# Recognizing the strands and loops of Spore-associated protein A

The site on Spore-associated protein A posed a problem of mixed chemistry. Aliphatic side chains and aromatic rings lay among charges of both signs, and a binder had to cover the nonpolar surface without leaving buried polar groups unpaired.

The target sequence was: MIDSAALTAGGTRRGRVYLLYNAGNGYNCVVTLKDTDVGRATTVSAYLEVQGKARSIDSGAFEYYAGPVRASAAGACVKWGGAVAGASYGSPFEHCG

The starting binder was this nanobody: QVQLVESGGGLVQPGGSLRLSCAASGFTFSGYLMAWFRQAPGKEREGVSWLFNFVGYKTYVDSVKDRFTISRHNANNTVYLQMNMLKPEDTAIYYCAARYMGSYRERGGPFQYWGQGTQVTVSS

The two are predicted to dock like this:
Amino acid sequence: MIDSAALTAGGTRRGRVYLLYNAGNGYNCVVTLKDTDVGRATTVSAYLEVQGKARSIDSGAFEYYAGPVRASAAGACVKWGGAVAGASYGSPFEHCG
Amino acid sequence: QVQLVESGGGLVQPGGSLRLSCAASGFTFSGYLMAWFRQAPGKEREGVSWLFNFVGYKTYVDSVKDRFTISRHNANNTVYLQMNMLKPEDTAIYYCAARYMGSYRERGGPFQYWGQGTQVTVSS
Repeated sequence: MIDSAALTAGGTRRGRVYLLYNAGNGYNCVVTLKDTDVGRATTVSAYLEVQGKARSIDSGAFEYYAGPVRASAAGACVKWGGAVAGASYGSPFEHCG
Repeated sequence: QVQLVESGGGLVQPGGSLRLSCAASGFTFSGYLMAWFRQAPGKEREGVSWLFNFVGYKTYVDSVKDRFTISRHNANNTVYLQMNMLKPEDTAIYYCAARYMGSYRERGGPFQYWGQGTQVTVSS
């Protein structure tokens, strides 16, 4: 795990978004995990943007999570984030290299 | 072959505790979403608790929050559900379930693997 952020609205944690690294293939990935309406298909999203490349997004009505959204980001900064149930997080470009 | 085997069910008085176990074989936990479901007589099967095993993130349906705790023991490939402050409405067959969390197309589908279930009865 590289980083994570709580997705909180109105004082209630609605989920958590994770920025991860897979040592097996060298890719970064983003996954957003739901903590509200788990098991019901509701809107949840995850995104990963490598600096200089188009943002990759997974968004839809899903029961448990969004993602993983994957990209190779060696030597580059990434933006990452996600949303669930009216709560969202979006990073600046970070984790460069 | 993937197999899930539940144990630990039984009869308990209201306010009591039980610990359910789900022993898994045929796969390594790390890529899977593990869950406990329950089905009471005449009701649809409902999710109770989920463990996003890749990062250890745990979540619960509102009716069991602060009473139930999902956990894992990776060395013996076992997931647990500690159930405290049990109520008659918790009476159900409890099922352990697993699904792979690895691809964009798999995140919205049904759980792939299920145990046979263990009965929990909360009665005075």

Residues were numbered sequentially along each chain, with no antibody numbering scheme. All structures and outcomes were computed, and none was confirmed by experiment. Each trial modified the best design so far and was compared with it.

## CDR2 and the aromatic pair

Trial 1, F52Y, ranked better and was carried forward. Binder F52 had rested against target L33 and the aromatic pair Y64 and Y65. Tyrosine kept L33 and Y64 and formed hydrogen bonds to the target backbone at K34 and Y64. Its hydroxyl probably satisfied polar groups that phenylalanine could only cover, outweighing a lost bond between binder G102 and target R70.

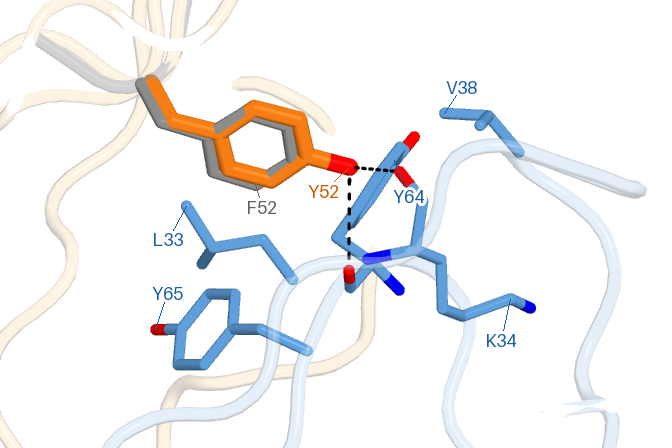
F52Y is shown with target L33, K34, Y64 and Y65, with the old side chain gray, the new one orange and target residues blue. Here and below, any dashes link polar atoms that lie close in one sampled model; a bond that most other predictions lack is treated as absent in the text.

Trial 2 combined Y52H with F111Y, ranked far worse and was discarded. Both original rings had touched target Y64, but the variant could not be placed reliably, so its contacts were unknown. Histidine may have been too short to reach the backbone, although F111Y could also have been responsible.

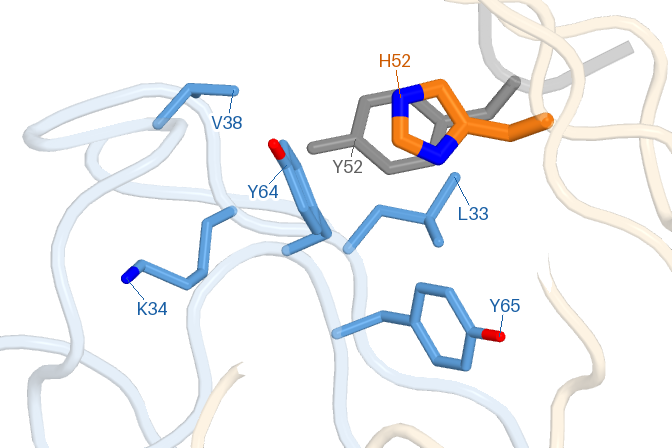
Y52H is shown with target L33, K34, Y64 and Y65.

With Y52F and V55T in trial 3, predicted binding was much weaker, and neither was kept. F52 retained only target L33, losing the backbone bonds, while T55 left target Y18 and merely grazed L20. Binder K99's predecessor, R99, also lost target Y64. The result agreed with trial 1 on the hydroxyl, though threonine may have added to the loss.

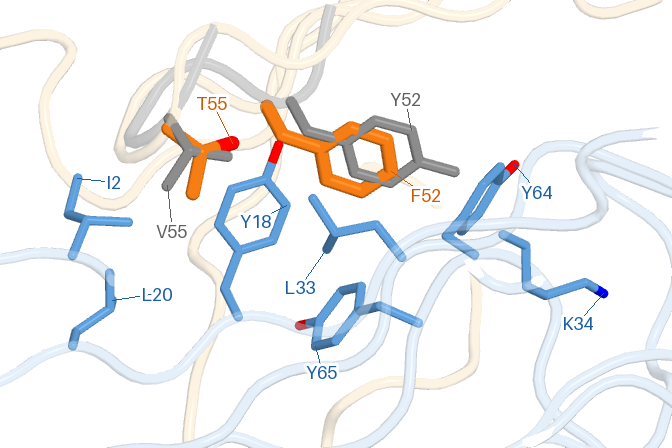
Y52F and V55T are shown with target Y18, L20, L33, K34 and Y64.

## The aliphatic patch and the surroundings of target Y64

In trial 4, F54I with R99K improved the modelled interface, and both were adopted. Binder F54 had covered target L20, V31 and L33, whereas isoleucine touched only L20. Lysine lay against target Y64 as arginine had, and the bond from binder G102 to target R70 returned. A smaller side chain may have let the loops settle, but the contacts did not establish which substitution helped.

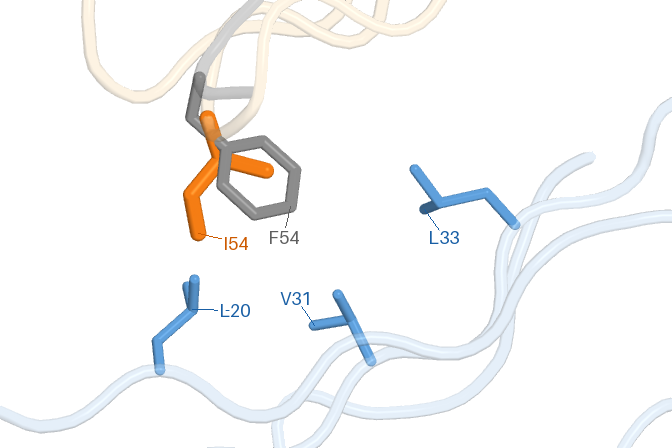
F54I is shown with target L20, V31 and L33.

Trial 5, L33I in the binder's CDR1, was predicted to be neutral and was not retained. Isoleucine kept target Y64 and added Y65, while binder Y52 lost Y65 and its bond to the K34 backbone. The gain and losses apparently cancelled.

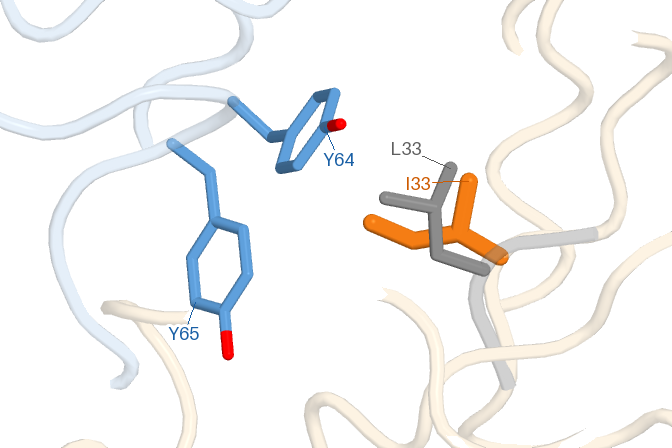
Binder L33I is shown with target Y64 and Y65.

## CDR3 and target D58

Predicted binding was stronger with Y104R in trial 6, which became the best design so far. Tyrosine had touched only target G67. Arginine kept that contact, formed a salt bridge with D58 and donated a hydrogen bond to the P68 backbone. Binder S103 gained a backbone bond to target Y65, and binder R107 paired backbone to backbone with E63 and Y64. A long cation suited the nearby carboxylate and seemed to draw the whole loop into register.

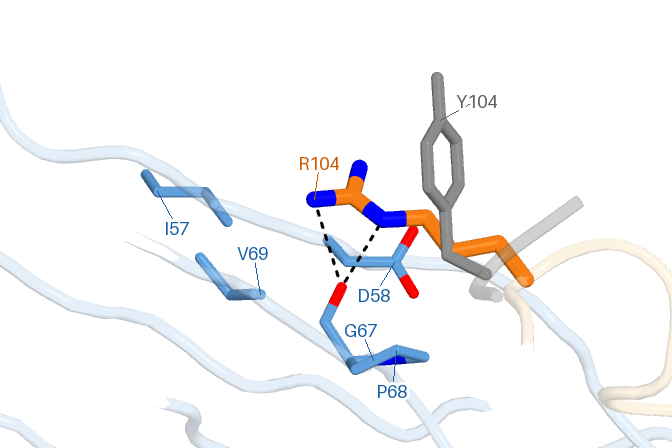
Y104R is shown with target D58, G67 and P68.

Trial 7 paired R104G with R107L, ranked worse and was dropped. Both arginines lost their salt bridges to target D58. G104 made only a backbone bond to target Y65, and L107 found no lasting partner. Binder R105 took up D58, but this evidently did not replace the original arrangement.

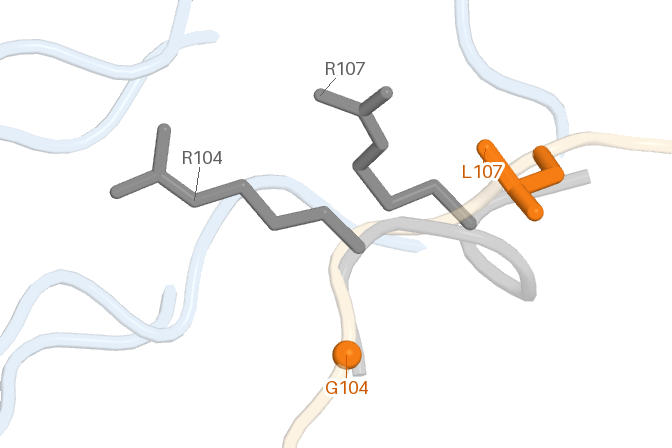
R107L and R104G are shown with the old binder laid onto the new pose and no target residue close enough to draw.

## The surface around target Y18

Trial 8 introduced L33I, V55E and Y57H, which together were predicted to be beneficial and were carried forward. Binder I33 still touched target Y64. E55 kept valine's contact with target Y18 and reached M1, bonding to its backbone. H57 gave up tyrosine's contact with target R13 but kept R16, L33 and the bond to D35, and added a hydrogen bond to Y18. Binder I54 now also touched target Y18, V31 and L33. Since L33I alone had been neutral, the polar CDR2 substitutions were the likelier contributors, though neither was isolated.

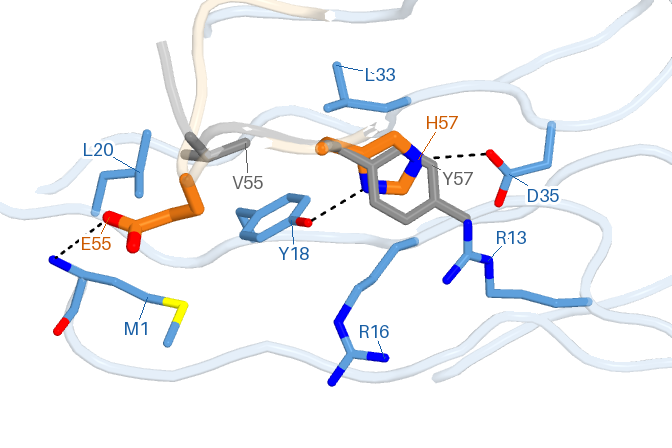
Y57H and V55E are shown with target M1, R13, R16, Y18, L33 and D35.

## CDR3 along the target's F62–P68 stretch

The modelled interface deteriorated with R107T and G109A in trial 9, so both were set aside. Binder R107 had lain along target F62, Y65 and A66 while bridging to D58, but threonine only brushed F62 and E63. A109 lost glycine's backbone bond to target E63. Either the lost reach and charge or a stiffer backbone could have explained the decline.

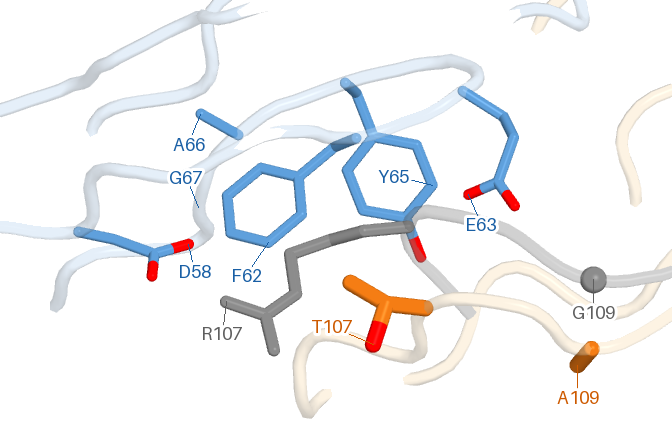
R107T and G109A are shown with target D58, F62, E63 and Y65.

Trial 10, G102V, ranked about the same and was not adopted. Like glycine, valine only skimmed target Y65, P68 and R70, so the added bulk apparently found little to bury.

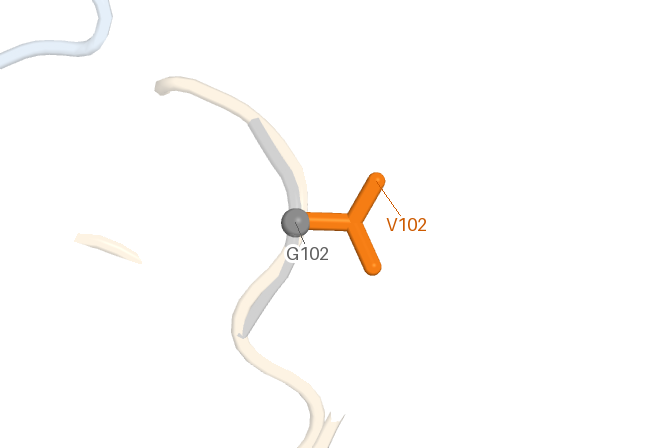
G102V is shown with no target residue close enough to draw.

K99E with G102D, in trial 11, was predicted to be strongly deleterious and was discarded. Binder K99 had rested on target Y64, whereas glutamate made no stable contact. D102 formed a backbone bond to target Y65, but binder S103 lost its own. Added negative charge may have been unwelcome in a loop facing target D58 and E63, though the two effects could not be separated.

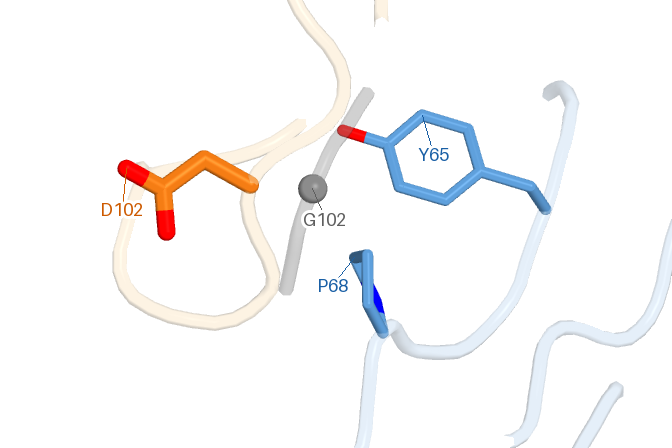
G102D is shown with target Y65 and P68, with the old binder laid onto the new pose.

In trial 12, T59G and R107K made predicted binding much weaker and were not kept. Glycine gave up threonine's hydrogen bonds to the side chain and backbone of target D35. Lysine preserved the D58 salt bridge and the contacts with F62 and Y65, but lost the backbone pairing with E63 and Y64. Keeping the charge was thus not enough in this variant, although the loss at D35 may have mattered as much.

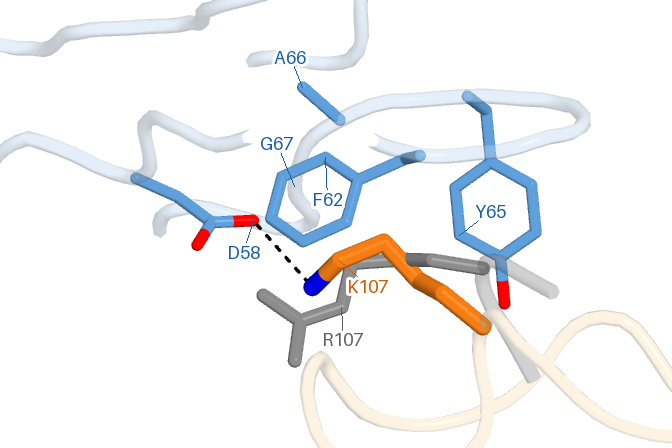
R107K is shown with target D58, F62, Y65 and A66.

Trial 13, G108Y, was predicted to be neutral and was left behind. Glycine had been marginally near target E63 and Y64, and tyrosine leaned on E63. A ring against an acidic side chain probably offered little.

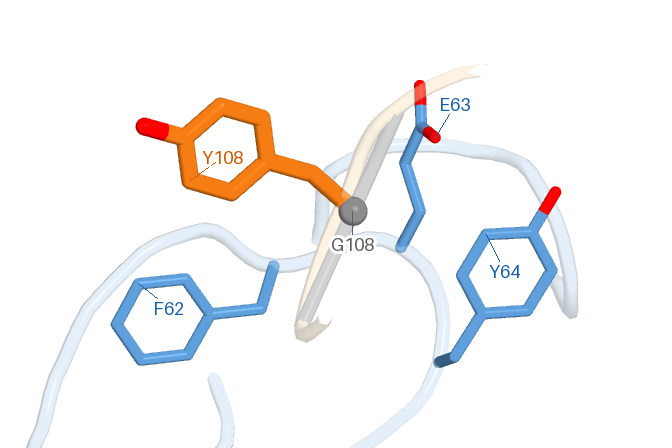
G108Y is shown with target F62, E63 and Y64.

R107G with G108E ranked worse in trial 14, and the best design so far stood. G107 made only a backbone bond to target Y65, giving up the salt bridge and aromatic contacts, while E108 touched F62. Binder R104 also lost its bond to target P68. As position 108 had tolerated tyrosine, removal of arginine was the likelier cause, though the new negative charge may have contributed.

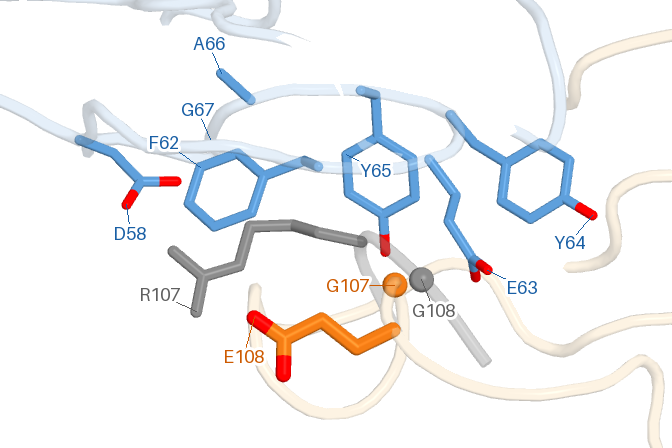
R107G and G108E are shown with target D58, F62, E63, Y64 and Y65.

## CDR2 and binder position 106

Trial 15, I54F with E106M, was predicted to be deleterious and was dropped. Phenylalanine touched target Y18, L20, V31 and L33 just as isoleucine had, and M106 kept the backbone bond to target Y65. Binder H57 lost target R16. These contacts explained little, though the direction agreed with trial 4, in which the design bearing isoleucine had also ranked better.

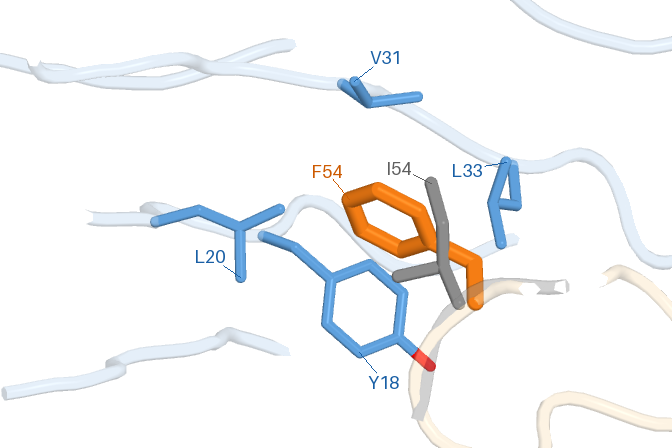
I54F is shown with target Y18, L20, V31 and L33.

Trial 16 combined Y52I, H57K and E106I, ranked far worse and was discarded. The substitutions removed binder rings that had bonded to target K34, Y64, Y18 and D35, and altered a residue whose backbone had held Y65. No trustworthy pose emerged, so the loss could not be assigned to any one of them.

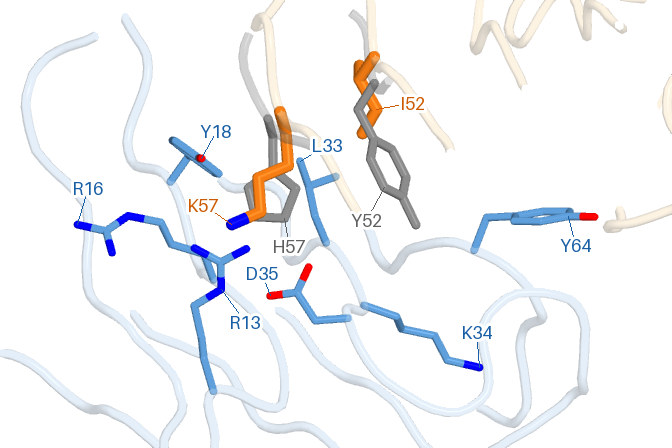
H57K and Y52I are shown with target R16, Y18, K34, D35 and Y64, with the variant laid onto the earlier design's pose.

## What the site favored

The best design overall came from trial 8 and carried L33I, F52Y, F54I, V55E, Y57H, R99K and Y104R. It ranked far better than the start, and its interface was predicted with confidence.

Its sequence was: QVQLVESGGGLVQPGGSLRLSCAASGFTFSGYIMAWFRQAPGKEREGVSWLYNIEGHKTYVDSVKDRFTISRHNANNTVYLQMNMLKPEDTAIYYCAAKYMGSRRERGGPFQYWGQGTQVTVSS

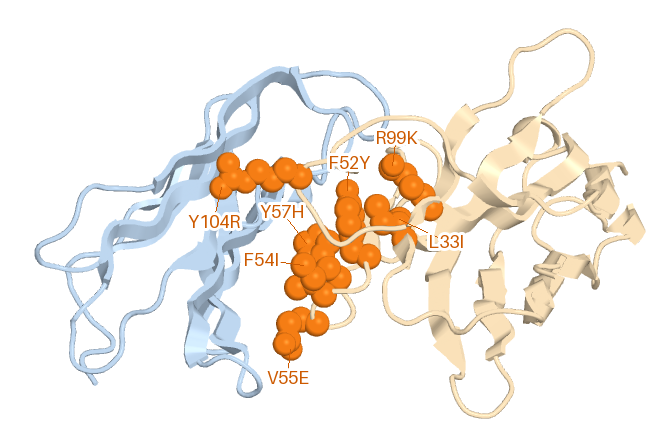
The final complex is shown with the target pale blue, the binder pale orange and side chains that differ from the start as orange spheres.

The predictions favored side chains that combined surface contact with hydrogen bonding. The clearest cases, each tested alone, were tyrosine at binder position 52, reaching the target backbone at K34 and Y64, and arginine at 104, lying against target D58 and bonding to P68. Arginine at 107 supplied the final design's salt bridge to D58 and lay along F62 and Y65. Every variant that replaced it ranked worse, though each carried another substitution.

On evidence from combined substitutions, the predictions also favored binder I54 on the aliphatic patch, polar E55 and H57 around target Y18, T59 at target D35, and K99 against target Y64. Binder position 33 accepted leucine or isoleucine, and added bulk at 102 or 108 brought no gain. The changes to avoid, by these predictions, were removing the Y52 hydroxyl, replacing the arginines near target D58, and adding acidic residues to CDR3.